# Nanobody substitutions against the Act minimal PKS acyl carrier protein

The binder covers a mostly helical surface of the Act minimal PKS acyl carrier protein from Actinomycetes, taking in the C-terminal helix, the N-terminal segment and neighbouring short helices. Structures and outcomes alike are computed, so every statement about binding is a prediction and none is a measurement.

Target: MAVITLHDLAGVLTECAGADEDVVLTSESLDVTFTDLGYDSLALLETAATVQQRYGVTLSDDEVSEITTPREFLDLVNQSAVQAA

Starting nanobody: DVQLVESGGGLVHPGGSLRLSCAASGRTFSLSMMGWFRQAPGKDREFVAAIGWTLGRTYYADSVQGRFTISRDNDKNSVYLQMNSLKPEDTAVYYCAALVMEVDDDLVHYEFYWGRGTQVTVSS

Predicted starting complex, target first:
Amino acid sequence: MAVITLHDLAGVLTECAGADEDVVLTSESLDVTFTDLGYDSLALLETAATVQQRYGVTLSDDEVSEITTPREFLDLVNQSAVQAA
Amino acid sequence: DVQLVESGGGLVHPGGSLRLSCAASGRTFSLSMMGWFRQAPGKDREFVAAIGWTLGRTYYADSVQGRFTISRDNDKNSVYLQMNSLKPEDTAVYYCAALVMEVDDDLVHYEFYWGRGTQVTVSS
Repeated sequence: MAVITLHDLAGVLTECAGADEDVVLTSESLDVTFTDLGYDSLALLETAATVQQRYGVTLSDDEVSEITTPREFLDLVNQSAVQAA
Repeated sequence: DVQLVESGGGLVHPGGSLRLSCAASGRTFSLSMMGWFRQAPGKDREFVAAIGWTLGRTYYADSVQGRFTISRDNDKNSVYLQMNSLKPEDTAVYYCAALVMEVDDDLVHYEFYWGRGTQVTVSS
């Protein structure tokens, strides 16, 4: 069961950050903070909301506030979908 | 490539307790979640409990909430399920499961790995 991939996350981030594709998410980006990748907190909040709506997952505000890296985001989203399966 | 080995299953009376263990080995540095599913005879496999590997969040099926406790030991790549107040309805094969982030040629995706299962029988 794969709910969302790094490619999917990159797509949503691009949509929420204004369609600039200057930052590419790769396996080397997984542990780099979103701030260091060039995304502000507003972009992250919008991305989290979009992922919840688009992929049918529910993330609490507390869970979203703990996310700092793409790995943590992907883990949280894919972990939350296990219950819904 | 992750291998999962369960232990701790057995036969107990109603109201009894068992503790299941599952150890992951192989490429475990990208573990995302470990947990337990179960399958009773004639029924579909169902979620029991899981714990997130990085943030430690726990998830329980309603049918076991308050009776089962999942925990982890990140240093041993192991997850444990303490099952208390066992009922005949808990009789099933319990499967350890792991969700692992996989990287192939810079593509990141998630894979499930499954153990062989361990029998839990609650008999009056």

Numbering runs sequentially along each chain, without an antibody scheme. Residues belong to the binder unless marked as the target's. Each variant is built on, and compared with, the best design so far, called the template.

## S32Y and V103A

Once S32Y and V103A are in the sequence, predicted affinity is lower. In CDR1, S32 hydrogen-bonds to target D75 and Q79, while V103 in CDR3 rests against target S27. Tyrosine may be too large for the serine's site, but the variant has no reliable pose and the two effects cannot be separated. The template stays.

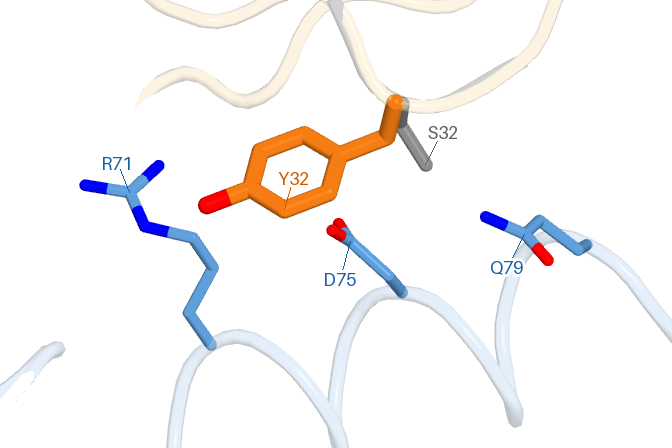
S32Y overlaid on the template's pose near target R71, D75 and Q79, with the old side chain gray, the new one orange and target residues blue. Throughout, dashed lines are the polar contacts of just the one model drawn; the description keeps to bonds found in a majority of the models.

## D106Q

With D106Q introduced, modelled affinity holds about steady. The CDR3 aspartate hydrogen-bonds to target S27, whereas glutamine makes no lasting contact, which suggests that this bond contributes little. D106 stays.

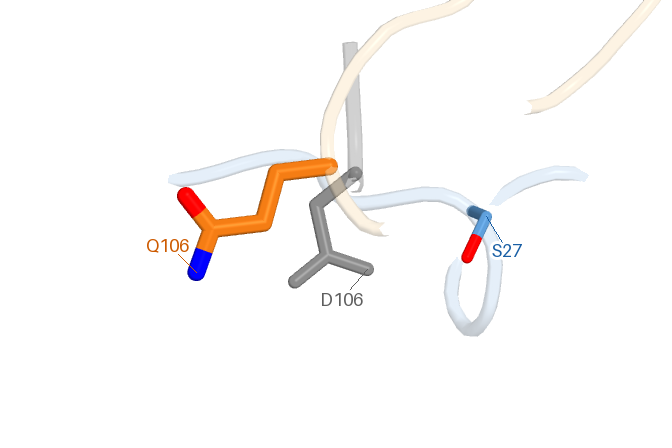
D106Q beside target S27.

## S30F and Y110R

S30F with Y110R is predicted to reduce affinity. S30 in CDR1 only grazes target R71, but Y110 in CDR3 lies against target L74 and N78 and hydrogen-bonds to both the side chain and backbone of target D75. Losing those contacts is the likelier cause, though the variant cannot be placed with confidence. Neither substitution is kept.

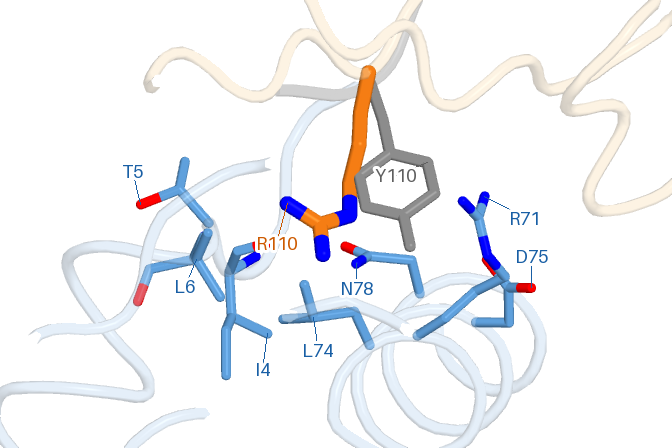
Y110R overlaid on the template's pose near target L74, D75 and N78.

## Y110V

With Y110V alone, the modelled association seems to deteriorate. The pose is uncertain, but valine has neither the ring that covers target L74 and N78 nor a hydroxyl to offer target D75. Hydrophobicity by itself appears insufficient, and Y110 stays.

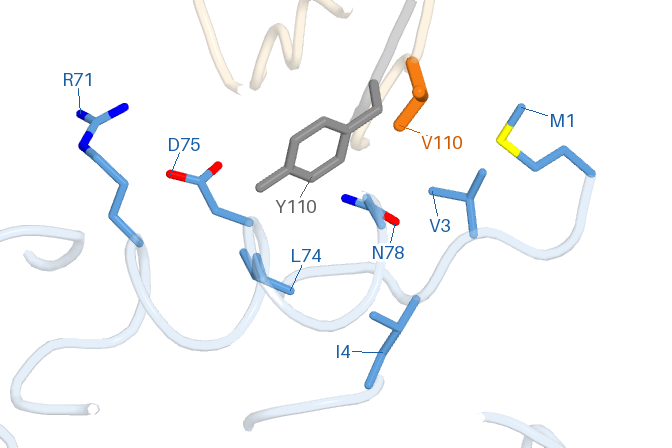
Y110V near target L74, D75 and N78.

## S30W

What S30W does to predicted binding is essentially nothing. Tryptophan packs against target L30 and R71, the backbones of F29 and L31 gain hydrogen bonds to that arginine, and T54 touches it too. The contacts do not explain why no gain follows, and S30 stays.

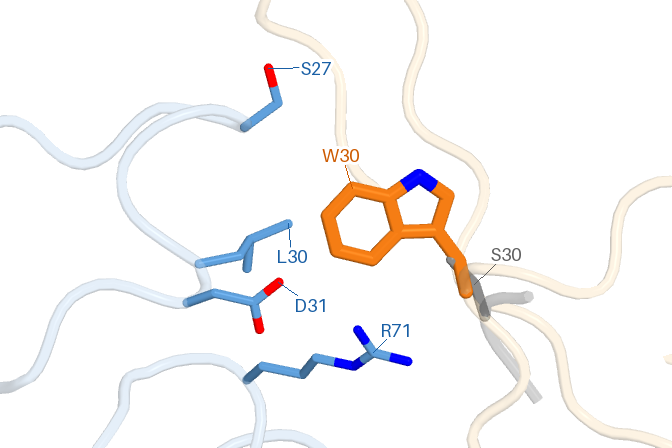
S30W near target S27, L30, D31 and R71.

## Y110R and F112Y

Once Y110R and F112Y are in place, expected affinity is lower, with no dependable pose. Besides removing the Y110 ring, the pair adds a hydroxyl to F112, a CDR3 residue that meets the nonpolar target M1 and V82. Either change could be costly, and both are dropped.

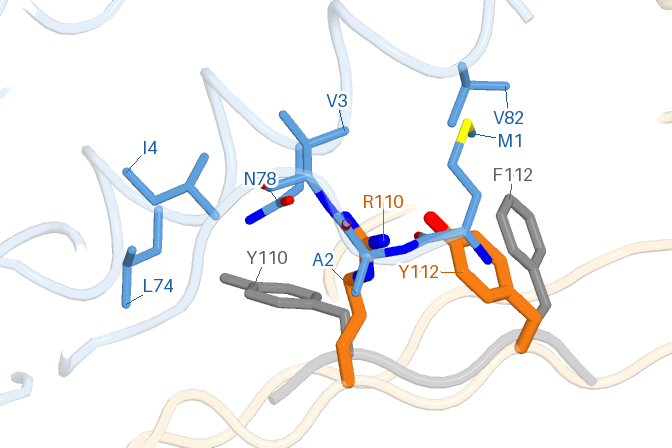
Y110R and F112Y overlaid on the template's pose near target M1, L74, N78 and V82.

## R57L, Y59H and V108R

With R57L, Y59H and V108R introduced, computed affinity falls. In CDR2, leucine cannot keep the R57 salt bridges to target E63 and E66, and histidine shrinks the ring lying on target Q83. In CDR3, arginine puts a charge where V108 meets target L6. With the pose unresolved, no single cause stands out, and the template stays.

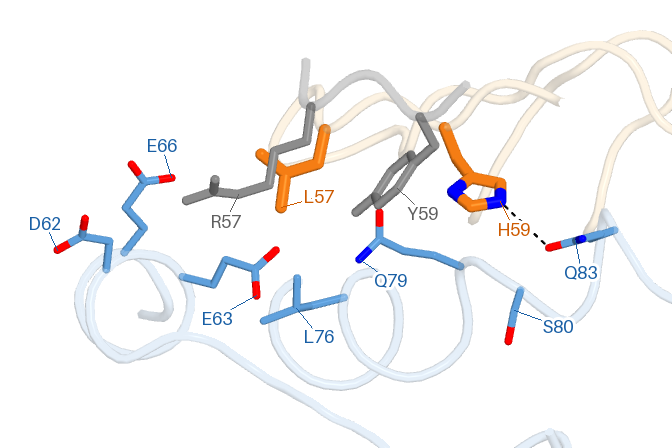
R57L and Y59H near target E63, E66 and Q83.

## M33L and L107D

M33L with L107D is predicted to enhance affinity. Leucine at CDR1 position 33 keeps methionine's packing against target Q79 and V82. In CDR3, L107 has no stable contact, whereas D107 hydrogen-bonds to target T5 and the backbone of target L6 and H7, and also lies against that histidine.

These target residues mark the start of a helix, where free backbone NH groups suit a carboxylate. That plausibly explains the gain, although neither substitution is tested alone. The pair becomes the template.

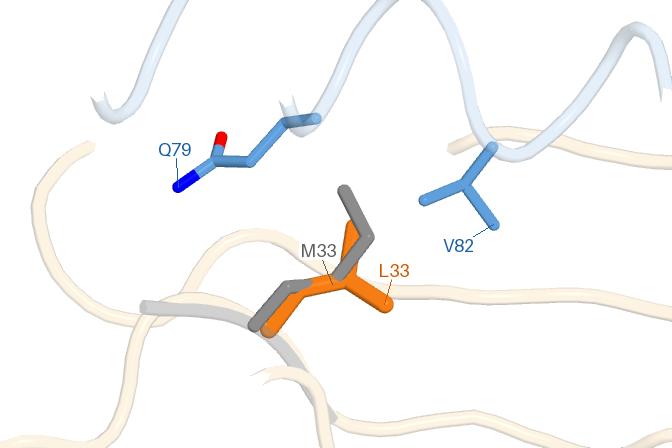
M33L beside target Q79 and V82.

## R57M, V108I and Y110Q

With R57M, V108I and Y110Q, the predicted association seems to weaken, and no pose is trustworthy. Methionine cannot form the salt bridge to target E63, and glutamine lacks the Y110 ring. Isoleucine adds bulk where V108 now shares a backbone hydrogen bond with target L6 and packs against target L6, S27 and L30. Any of these could contribute, and none is kept.

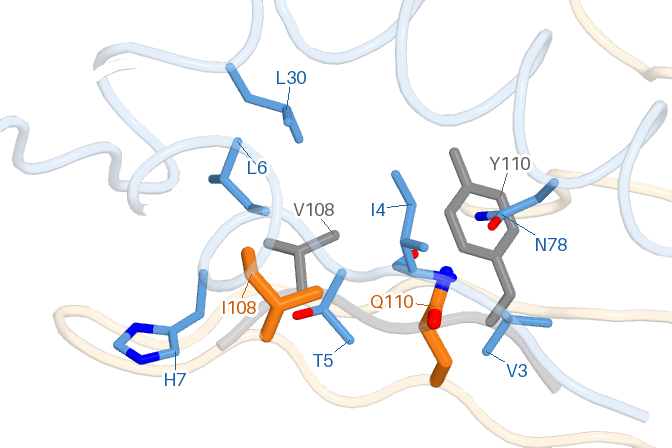
Y110Q and V108I near target L6, L30 and N78.

## Y110K

What Y110K does to predicted binding is reduce it sharply. Lysine could in principle pair with target D75, yet no credible pose emerges. A flexible, charged chain probably cannot replace a ring that lies against target A2, L74, D75 and N78 in this template. Y110 stays.

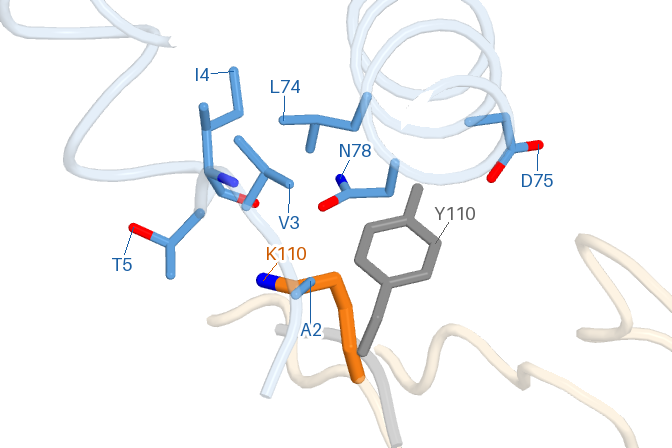
Y110K overlaid on the template's pose near target A2, L74, D75 and N78.

## S32N

Once S32N is in the sequence, modelled affinity is lower and the pose is in doubt. Asparagine can form hydrogen bonds but is larger than serine. Together with the earlier tyrosine variant, this suggests that bonding to target D75 and Q79 calls for a small side chain. S32 stays.

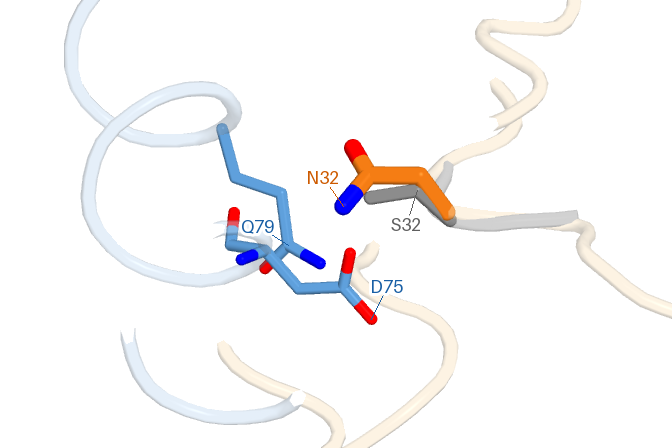
S32N beside target D75 and Q79.

## M101K

With M101K introduced, predicted affinity falls steeply. M101 in CDR3 lies against target L30, R71 and L74. Lysine would bring a positive charge next to two leucines and an arginine, a likely mismatch, although no firm pose confirms it. M101 stays.

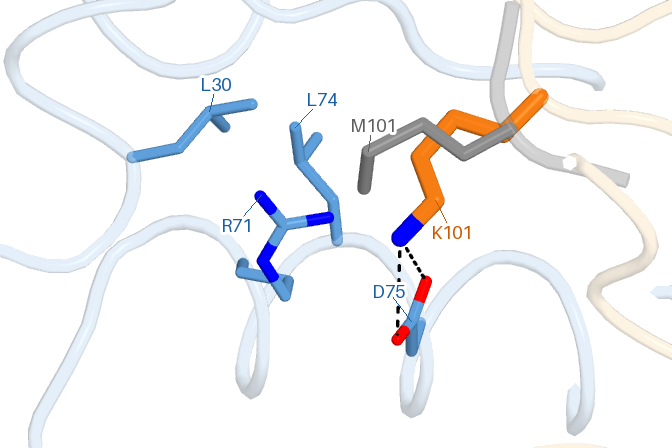
M101K near target L30, R71, L74 and D75.

## F112L

F112L, compared with the template, is predicted to enhance affinity. Leucine keeps the contact with target V82, which L99 gains and framework F47 loses, and Y59 gains a hydrogen bond to target E63. The smaller nonpolar side chain may let its neighbours settle more favorably. This variant becomes the template.

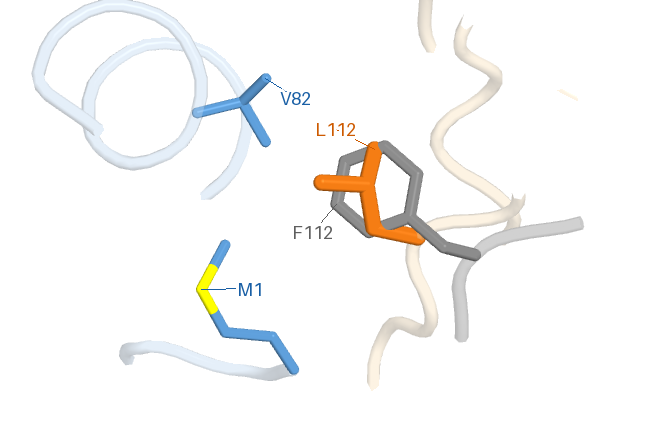
F112L near target M1 and V82.

## D106G

With D106G, the modelled association seems to hold. D106 has no persistent contact in this template. Glycine makes a backbone hydrogen bond with target S27, while D107 loses its bond to target T5, and the two changes may cancel. D106 stays.

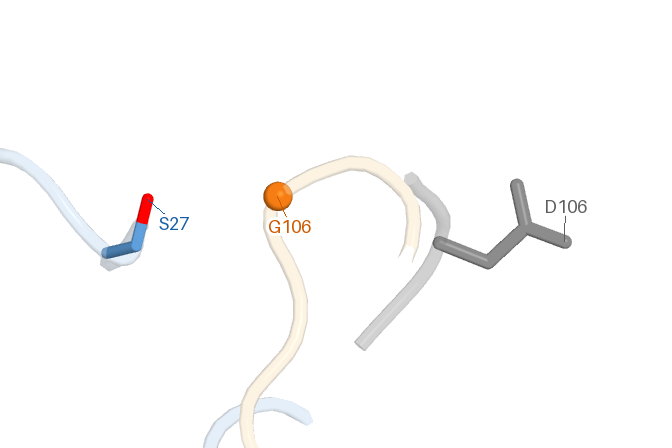
D106G beside target S27, with the template overlaid on the variant's pose.

## F29D, V100I and V103D

What F29D, V100I and V103D do to predicted binding is improve it. Positions 29 in CDR1 and 100 in CDR3 make no steady contact before or after. V103 only brushes target S27, whereas D103 hydrogen-bonds to it, a plausible but unisolated source of the gain.

Elsewhere, framework F37 reaches target A85, Y59 trades its bond to target E63 for packing against target Q79, and L112 leaves target V82. All three substitutions enter the template.

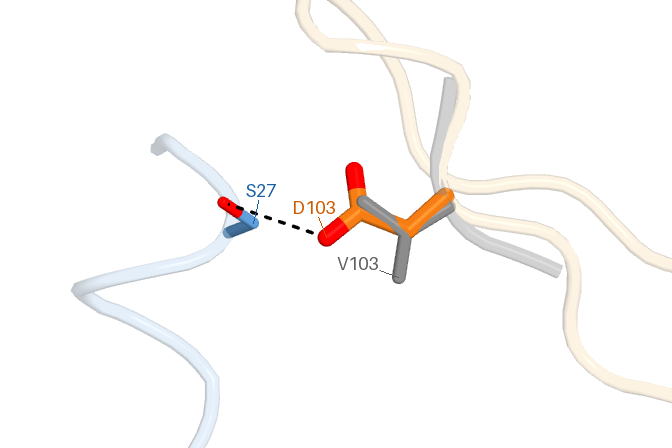
V103D beside target S27.

## L33F and Y59R

Once L33F and Y59R are in place, predicted affinity is lower. F33 still packs against target Q79 and V82. R59 gives up tyrosine's contact with target Q79 but forms a salt bridge to target E63 and hydrogen bonds to target S80 and Q83.

However, R57 loses its own bridge to that glutamate, so the charge pair merely moves. F37 also leaves target A85 as L112 returns to target V82. Competing arginines or a bulkier residue 33 could be responsible, and the template stays.

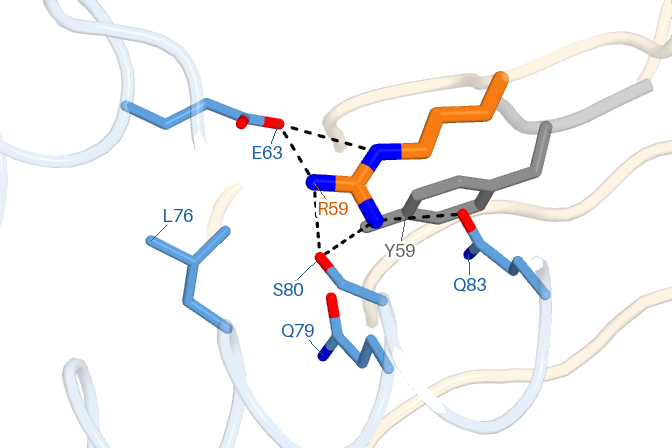
Y59R near target E63, Q79, S80 and Q83.

## D105G

With D105G introduced, computed affinity rises. Neither residue at this CDR3 position holds a target contact, but D107 and the backbone of D106 each gain a hydrogen bond to target H7. Glycine may let the loop bend closer, or may ease repulsion in an acidic stretch. It is kept.

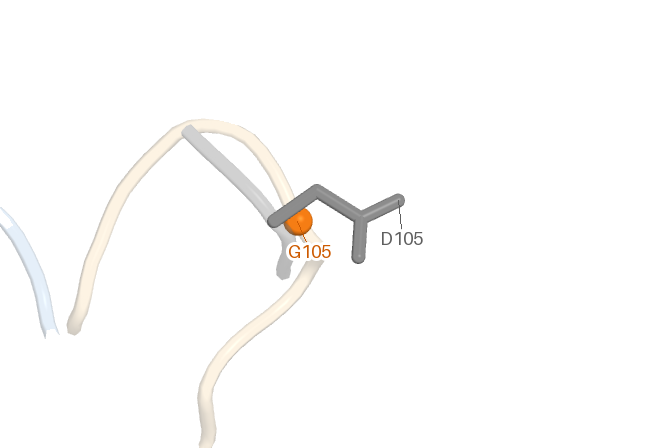
D105G, with no target residue close enough to be drawn.

## The resulting design

The best design overall carries F29D, M33L, V100I, V103D, D105G, L107D and F112L. It is predicted to bind far better than the starting nanobody, with a confidently modelled interface.

Final nanobody: DVQLVESGGGLVHPGGSLRLSCAASGRTDSLSLMGWFRQAPGKDREFVAAIGWTLGRTYYADSVQGRFTISRDNDKNSVYLQMNSLKPEDTAVYYCAALIMEDDGDDVHYELYWGRGTQVTVSS

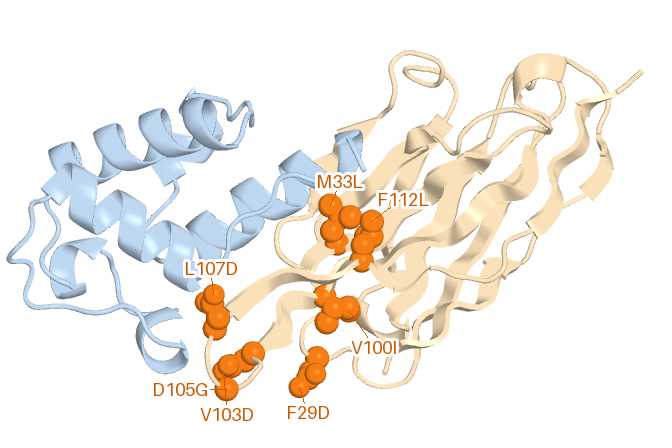
The final complex, with the target pale blue, the binder pale orange and side chains that differ from the start as orange spheres.

## What this target wants

Along the target's C-terminal helix, the predictions favor tyrosine at binder position 110, combining ring packing with hydrogen bonds to target D75, and a small serine at 32 for target D75 and Q79. They also favor uncharged methionine at 101 beside target R71. Nonpolar L33, F37 and L99 surround target V82, and leucine is preferred to phenylalanine at nearby 112.

At the edges, the favored designs place D107 and V108 against the start of the target's first helix, D103 at target S27, R57 at target E63 and Y59 against target Q79 and Q83. The evidence for these comes from combined substitutions. Glycine at 105 helps on its own, apparently indirectly.

The predictions argue against replacing Y110, enlarging S32 or putting lysine at 101, and less firmly against a second arginine beside target E63. Added contacts alone promise little, as tryptophan at 30 shows, and the side chain at 106 appears to matter little.